# Side-chain requirements of a minibinder against a bacterial transketolase-domain protein

A protein surface that mixes nonpolar and charged groups poses a double problem: a binder must bury the former closely while leaving the latter with a partner or with access to water. The target here, a bacterial transketolase N-terminal domain-containing protein, presents such a site, in which largely nonpolar helical surfaces are bordered by loops carrying arginine and glutamate.

The target sequence is: MNKKKELQINSLAAKLRNKSLEMAFKAGKHGAHLGGGLSLVEVFATLYGGVISIDANNPTEENHDRVIVSKGHCVLSYFSVLNEFGFLNDEELASFETNGSMLHGHSTRDVKRGIEFSGGSLGLGLSYAIGVALAGKLNNRSYRVYAIIGDGECNEGIIWEAFMSAAHFNLDNLTVIIDHNKLQYDGDVTKIMNMGNLKAKLNAFGFYTIEVDGHNICQLIEAFQNRISGKPHAIVAHTVKGKGVSFMENKKEWHHAVLSSEQFNLAISEQ

The starting design is a helical minibinder of 66 residues: MLWALLVQGFLVIGSSPEDVRRYSNEELDEFRDLARRAIAIFRAAGMTRPVSELEEALRAYQRGRR

Structure prediction before any mutation:
Amino acid sequence: MNKKKELQINSLAAKLRNKSLEMAFKAGKHGAHLGGGLSLVEVFATLYGGVISIDANNPTEENHDRVIVSKGHCVLSYFSVLNEFGFLNDEELASFETNGSMLHGHSTRDVKRGIEFSGGSLGLGLSYAIGVALAGKLNNRSYRVYAIIGDGECNEGIIWEAFMSAAHFNLDNLTVIIDHNKLQYDGDVTKIMNMGNLKAKLNAFGFYTIEVDGHNICQLIEAFQNRISGKPHAIVAHTVKGKGVSFMENKKEWHHAVLSSEQFNLAISEQ
Amino acid sequence: MLWALLVQGFLVIGSSPEDVRRYSNEELDEFRDLARRAIAIFRAAGMTRPVSELEEALRAYQRGRR
């Protein structure tokens, strides 16, 4: 692993967190999903800054890697990384949650802007991503498919049917990233056991599964590279809702909230 | 619902006009049939966006055959 690349991705993550906070502040009275919007900053920074092959100037190129964001409440970091890579310009990003804007609290499919799937419905994006991965195999394409889902989606039966299907098709061009934030590093035995159960269940379903600290860039880079031919790949990323802002971390009231000028200034000062 | 979502991902995002140009007429007929069946499932579930996406994909691959 390249130390220079790790530093570049860490720098990108800092930019994404600041940009996410700016988006949330500019949304004004509409508010924003700050908890889920900040939990995936490092995952998006690593994925776009060091893993996927994409080109904002050719967003429909047949071999570009596909990112399917099924988790609905992460648009702050998702739109921020799309802006950093040229899929969204600054004017489009600044229009978040404004009347007439196409950028709202849930992503809507817009291929020109690098948005492959319309989020918001629990459990549906993974099955879609499997179809994309299967097409890549059958059409002899070199692209990989990355699906981002929330741990709440893993309570839906269709997710487990989808996991079974991915293994059945031997979709080793598929990586599923699970944003797992229920455990909070508090040492809860039930939460720890659930975490072990998820990895064990995925492995039993035929996945090659890795657990990481979802805020550790080094671990994320290594996890994205650690795959086994013939098996679909899963990364269980342990994250903190509201990561990076002391008064938001693990706080229910910051799931969806309006950010005052005073709160915004405090949040930025902690970056 | 799983099957319909797989078809949506396969046809809407995973396949391109270049891929479609390489398909046999028999394969195209199969994909058209798969799309119709997926559309029926999405309509029964009241999901209009997947229906619109599949209809546009079918129109796009028809143009790719000319």

Every structure and every effect on binding described here is computed rather than measured. Each variant is compared with its parent, the best design so far, and its mutations are carried forward only if it is favored. Mutations are always in the binder, and target residues are identified as such.

## Helix 2 and the charged rim

The first variant combines E18N with M47F. In the parent, E18 lies against the like-charged target E62, and M47 grazes target L124. Predicted affinity decreases, and the variant cannot be placed reliably on the target. Removing a repulsion might be expected to help, and the contacts do not explain why the pair is disfavored.

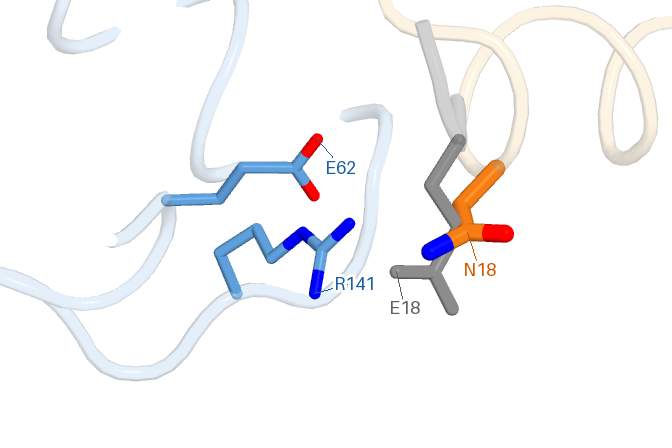
E18N beside target E62 and R141, with the old side chain in gray, the new one in orange and target residues in blue. Each close-up shows one of several predicted models, with close polar atoms joined by dashes; the text counts only contacts that most of the models share.

D19E lengthens an aspartate that rests on target N139 and forms a salt bridge with target R141. The calculation disfavors it and gives no dependable binding geometry. Since the charge is unchanged, the position probably depends on the reach of the side chain.

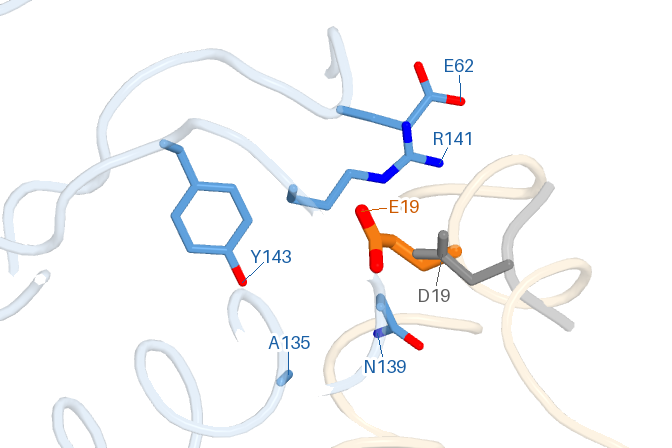
D19E, overlaid on the parent's pose, near target N139, R141 and Y143.

## Helix 1 and its surroundings

G9F is paired with M47F. G9 makes only slight contact with target Y128, G131 and V132, as M47 does with target L124. Predicted affinity falls sharply, and the binding mode is unresolved. Neither mutation is isolated, but a phenyl ring may find no room where glycine lets the helices approach closely.

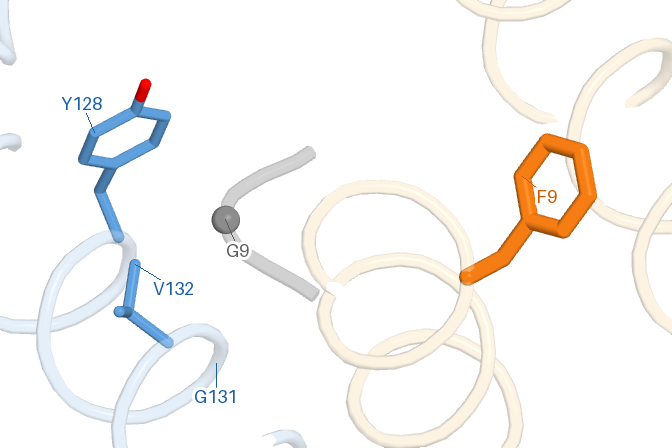
G9F, overlaid on the parent's pose, with target Y128, G131 and V132.

The same glycine changes in G9Q, together with I13N. I13 lies against target R109, Y128 and V132 and makes a backbone hydrogen bond with target R66. This variant is strongly disfavored by the calculation, with no reliable complex. Both mutations bring amides toward a largely nonpolar surface, where shedding water is likely to be costly.

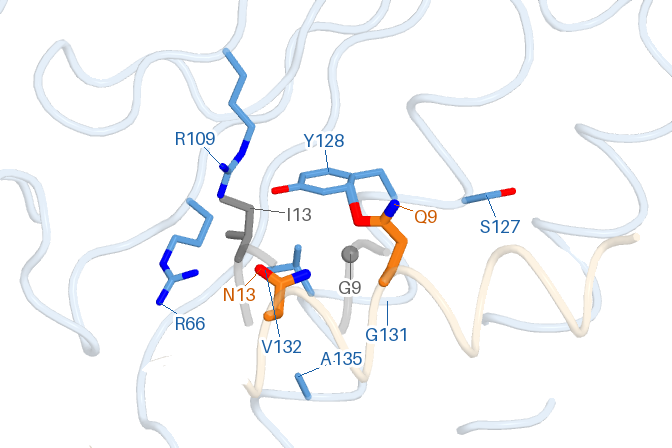
I13N and G9Q among target R66, R109, Y128, G131 and V132.

Q8R replaces a glutamine that rests on target Y128, while I13V shortens the isoleucine beside target V132. Predicted affinity decreases, and the new contacts are uncertain. An added positive charge may be unwelcome near the target's arginines, although its effect cannot be separated from that of valine.

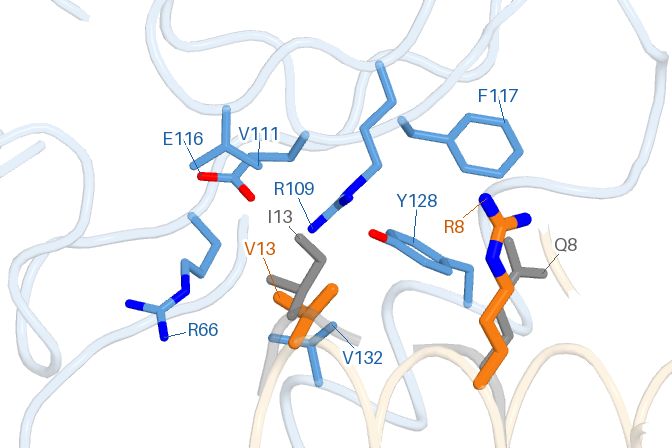
I13V and Q8R with target R109, F117, Y128 and V132.

Near the binder's N-terminus, M1R and L6N alter a methionine touching target I158 and a leucine touching target I130 and G131. The pair is disfavored, and the calculation settles on no clear placement. Exchanging hydrophobic side chains for strongly hydrated ones plausibly weakens packing here.

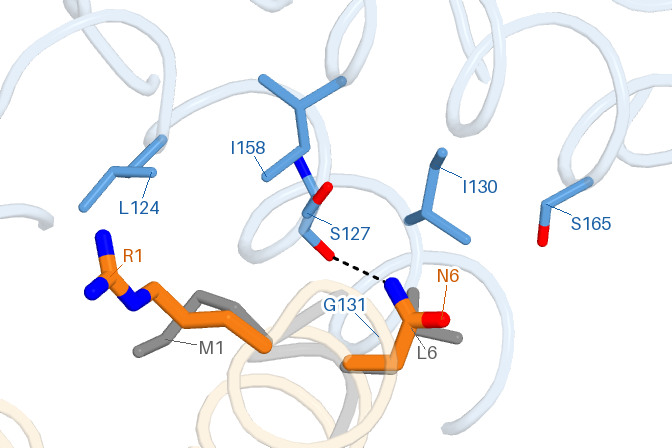
L6N and M1R near target I130, G131 and I158.

L6T changes the same leucine, and D19L removes the carboxylate paired with target R141. A large decrease in predicted affinity follows, without a trustworthy structure. The variant probably gives up nonpolar packing and a salt bridge at once.

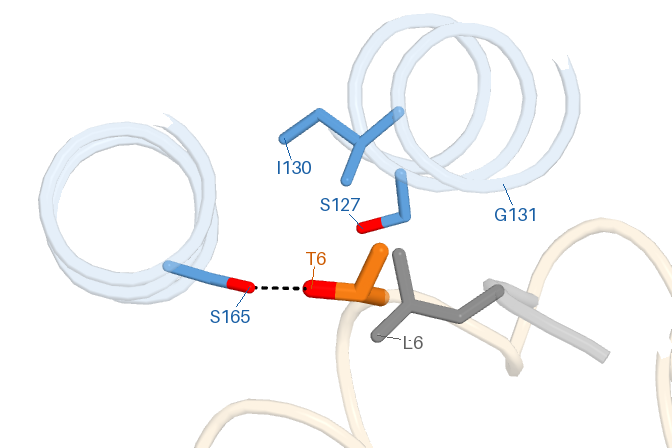
L6T with target S127, I130, G131 and S165.

L2H alters a leucine seated against target S127, E161 and A162, and D19E again extends the partner of target R141. The calculation strongly disfavors the combination and leaves its orientation undetermined. The loss exceeds that of D19E alone, suggesting that the polar imidazole is a poor substitute for leucine.

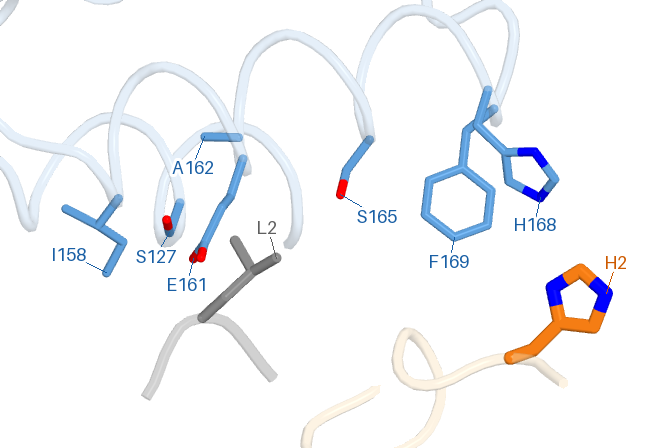
L2H, overlaid on the parent's pose, beside target S127, E161 and A162.

In V12E with D19Y, a valine that brushes target R109 and Y128 becomes acidic, and the aspartate facing target R141 becomes aromatic. Predicted affinity is lower, and no dependable contacts emerge. Any attraction between the new glutamate and target R109 apparently fails to offset the costs, which likely include the missing salt bridge.

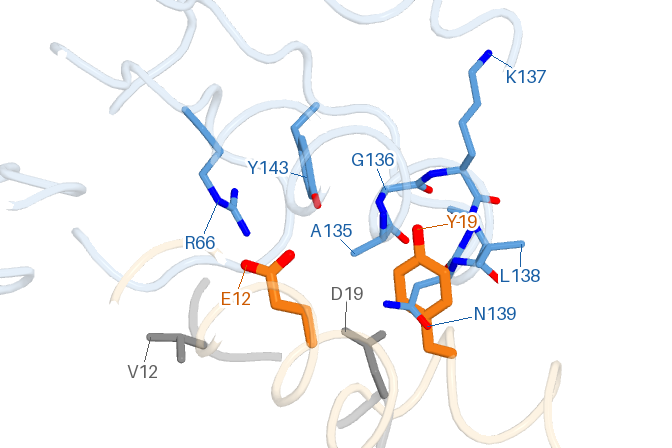
D19Y and V12E, overlaid on the parent's pose, with target R66, N139 and Y143.

I13A trims to a methyl group the side chain that contacts target R109, Y128 and V132. Predicted affinity increases greatly, and this variant becomes the parent. A13 retains only the contact with target V132. The backbone hydrogen bond with target R66 disappears, as does the bond from binder S15 to target N139, while binder L6 now reaches target L134. The likely reading is that isoleucine crowds the interface and alanine lets the helix settle. The earlier valine and asparagine are both larger than alanine, which fits this view, although neither is tested alone.

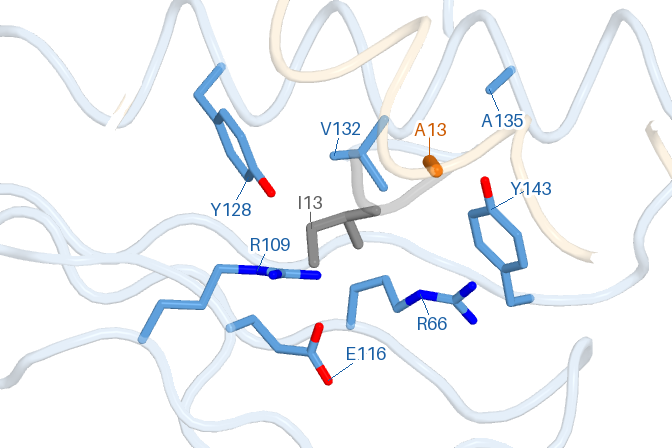
I13A with target R66, R109, Y128 and V132.

On this background, Q8W enlarges the glutamine on target Y128, and G14S adds a side chain where glycine skims target A135 and N139. The calculation favors the pair, and both are carried forward. W8 lies against target F117 as well as Y128, and S14 hydrogen-bonds to target N139. Elsewhere, binder E53 gains a hydrogen bond to target S118, and binder L6 exchanges target G131 and L134 for S127. Broader aromatic packing and the new polar contacts may both contribute.

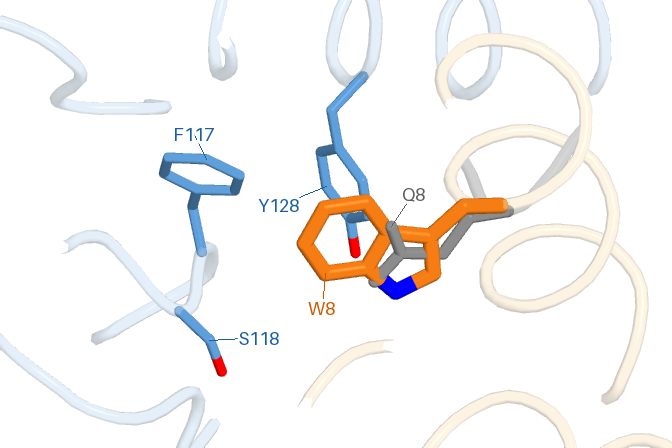
Q8W beside target F117, S118 and Y128.

L6M and G9N replace the leucine now touching target S127 and I130 and the glycine facing target Y128, G131 and V132. Predicted affinity drops steeply, and the complex is poorly defined. Crowding at position 9 is again plausible, though methionine may share the responsibility.

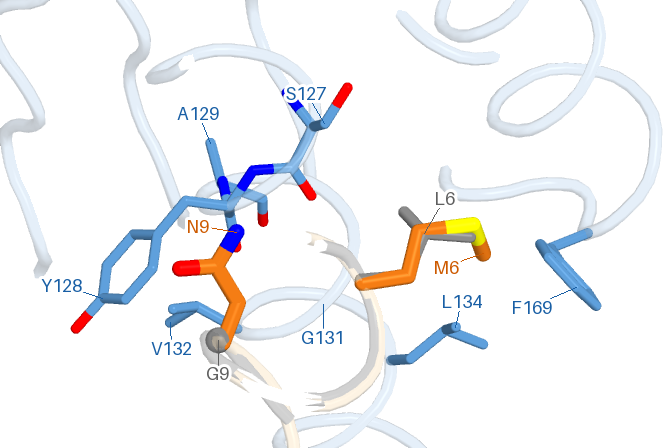
L6M and G9N, overlaid on the parent's pose, with target S127, Y128, G131 and V132.

G9S makes a smaller addition at that glycine, while Y23L removes a hydrogen-bonding partner of target N139. The result is strongly disfavored by the calculation. S9 contacts target Y128 and G131 and hydrogen-bonds to the backbone of Y128, but L23 has no stable contact. Binder M1 leaves target I158, binder R49 moves from target T108 to S118, and binder E53 gains a salt bridge with target R109. New bonds thus do not guarantee improvement: serine may displace the helix, the tyrosine may be missed, or both.

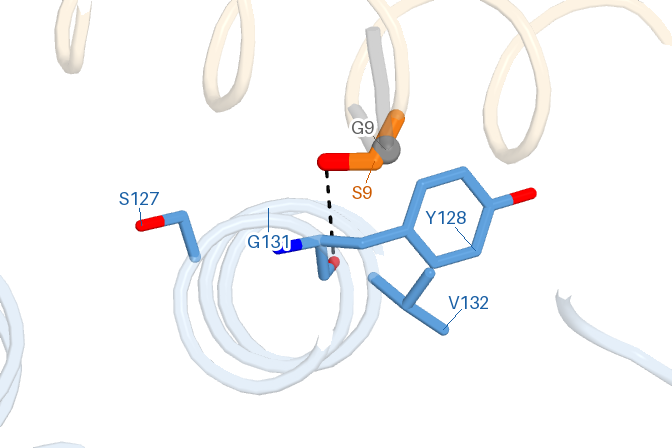
G9S among target S127, Y128, G131 and V132.

## The nonpolar face and the flanking helices 3 and 4

L6I shifts the branch point of the side chain against target S127 and I130, and R49T shortens an arginine that touches and hydrogen-bonds to target T108. Predicted affinity increases, making this variant the parent. I6 keeps the same neighbors, whereas T49 only grazes target S118. The contacts offer no clear explanation, and neither mutation can be credited separately.

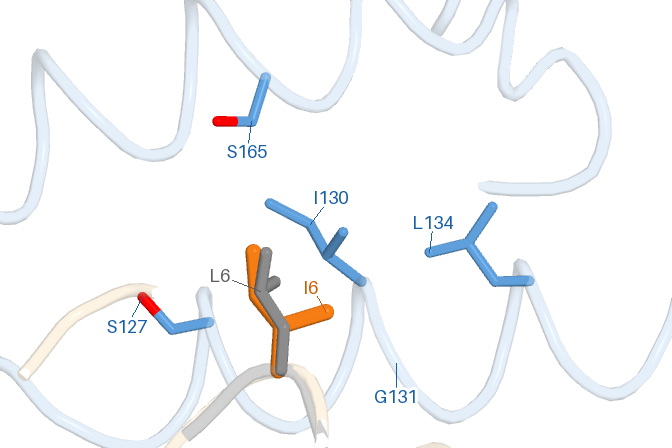
L6I with target S127, I130, G131 and L134.

L5M changes a leucine lying on target L124 and S127, and F31D replaces a phenylalanine in marginal contact with target L138. There is a large fall in predicted affinity. M5 keeps the leucine's contacts and adds target F117, while D31 makes no lasting contact. Binder Y23 no longer packs against target N139, and binder E53 trades its bond to target S118 for a salt bridge with target R109. F31 may support the binder's own fold, which a carboxylate could disturb, but the mutations are not tested apart.

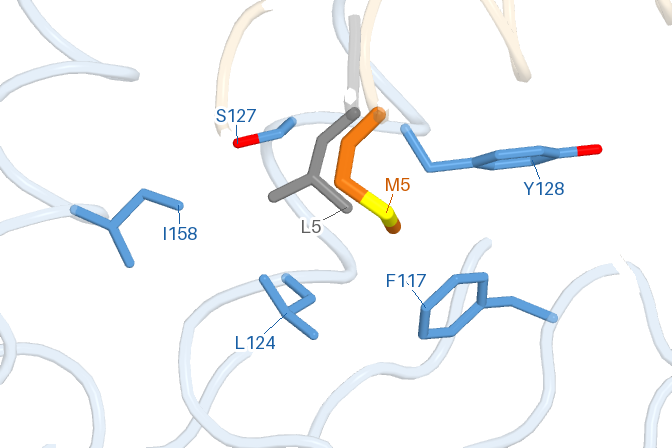
L5M near target F117, L124 and S127.

E53K reverses the charge of a glutamate that lies against target R109 and hydrogen-bonds to target S118. The calculation disfavors it, so the parent stands. K53 finds no steady partner, binder Y23 loses its packing against target N139, and binder S16 comes into contact with target E62. Repulsion from target R109 and loss of the hydrogen bond are the probable causes.

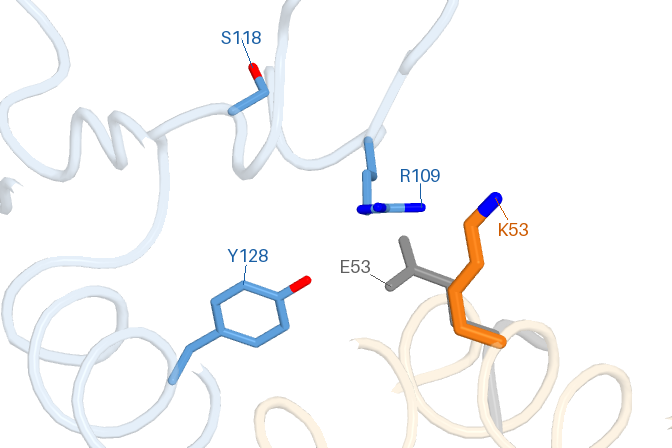
E53K with target R109, S118 and Y128.

## The interface as a whole

The best design carries L6I, Q8W, I13A, G14S and R49T. Its interface is modelled with confidence, and its predicted affinity is far above that of the starting design.

Its sequence is: MLWALIVWGFLVASSSPEDVRRYSNEELDEFRDLARRAIAIFRAAGMTTPVSELEEALRAYQRGRR

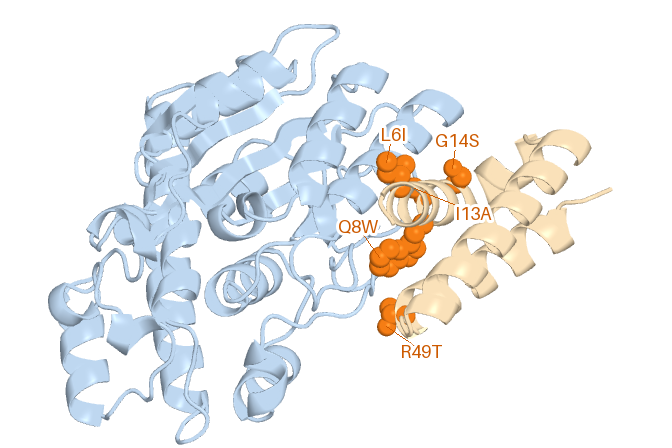
The final complex, with the target in pale blue, the binder in pale orange and side chains that differ from the start as orange spheres.

The predictions favor a binder whose first helix presents a close-fitting nonpolar face. M1 and L2 cover target I158, E161 and A162; L5 and I6 cover target L124, S127 and I130; and F10, which is never varied, lies across target G131, L134, A135 and L138. Small residues are preferred opposite target V132. Alanine at position 13 gives the clearest gain, and every variant replacing G9 is strongly disfavored, though each carries a second mutation. A large aromatic residue is accommodated at position 8, against target F117 and Y128.

Around this face, the predictions favor designs with hydrogen-bonding groups at positions 14 and 23 for target N139, a short acidic side chain at 19 for target R141, and glutamate at 53 beside target R109 and S118. They argue against lengthening D19 or making position 53 positive and, less directly, against polar replacements for the binder's hydrophobic M1, L2, I6 and F31.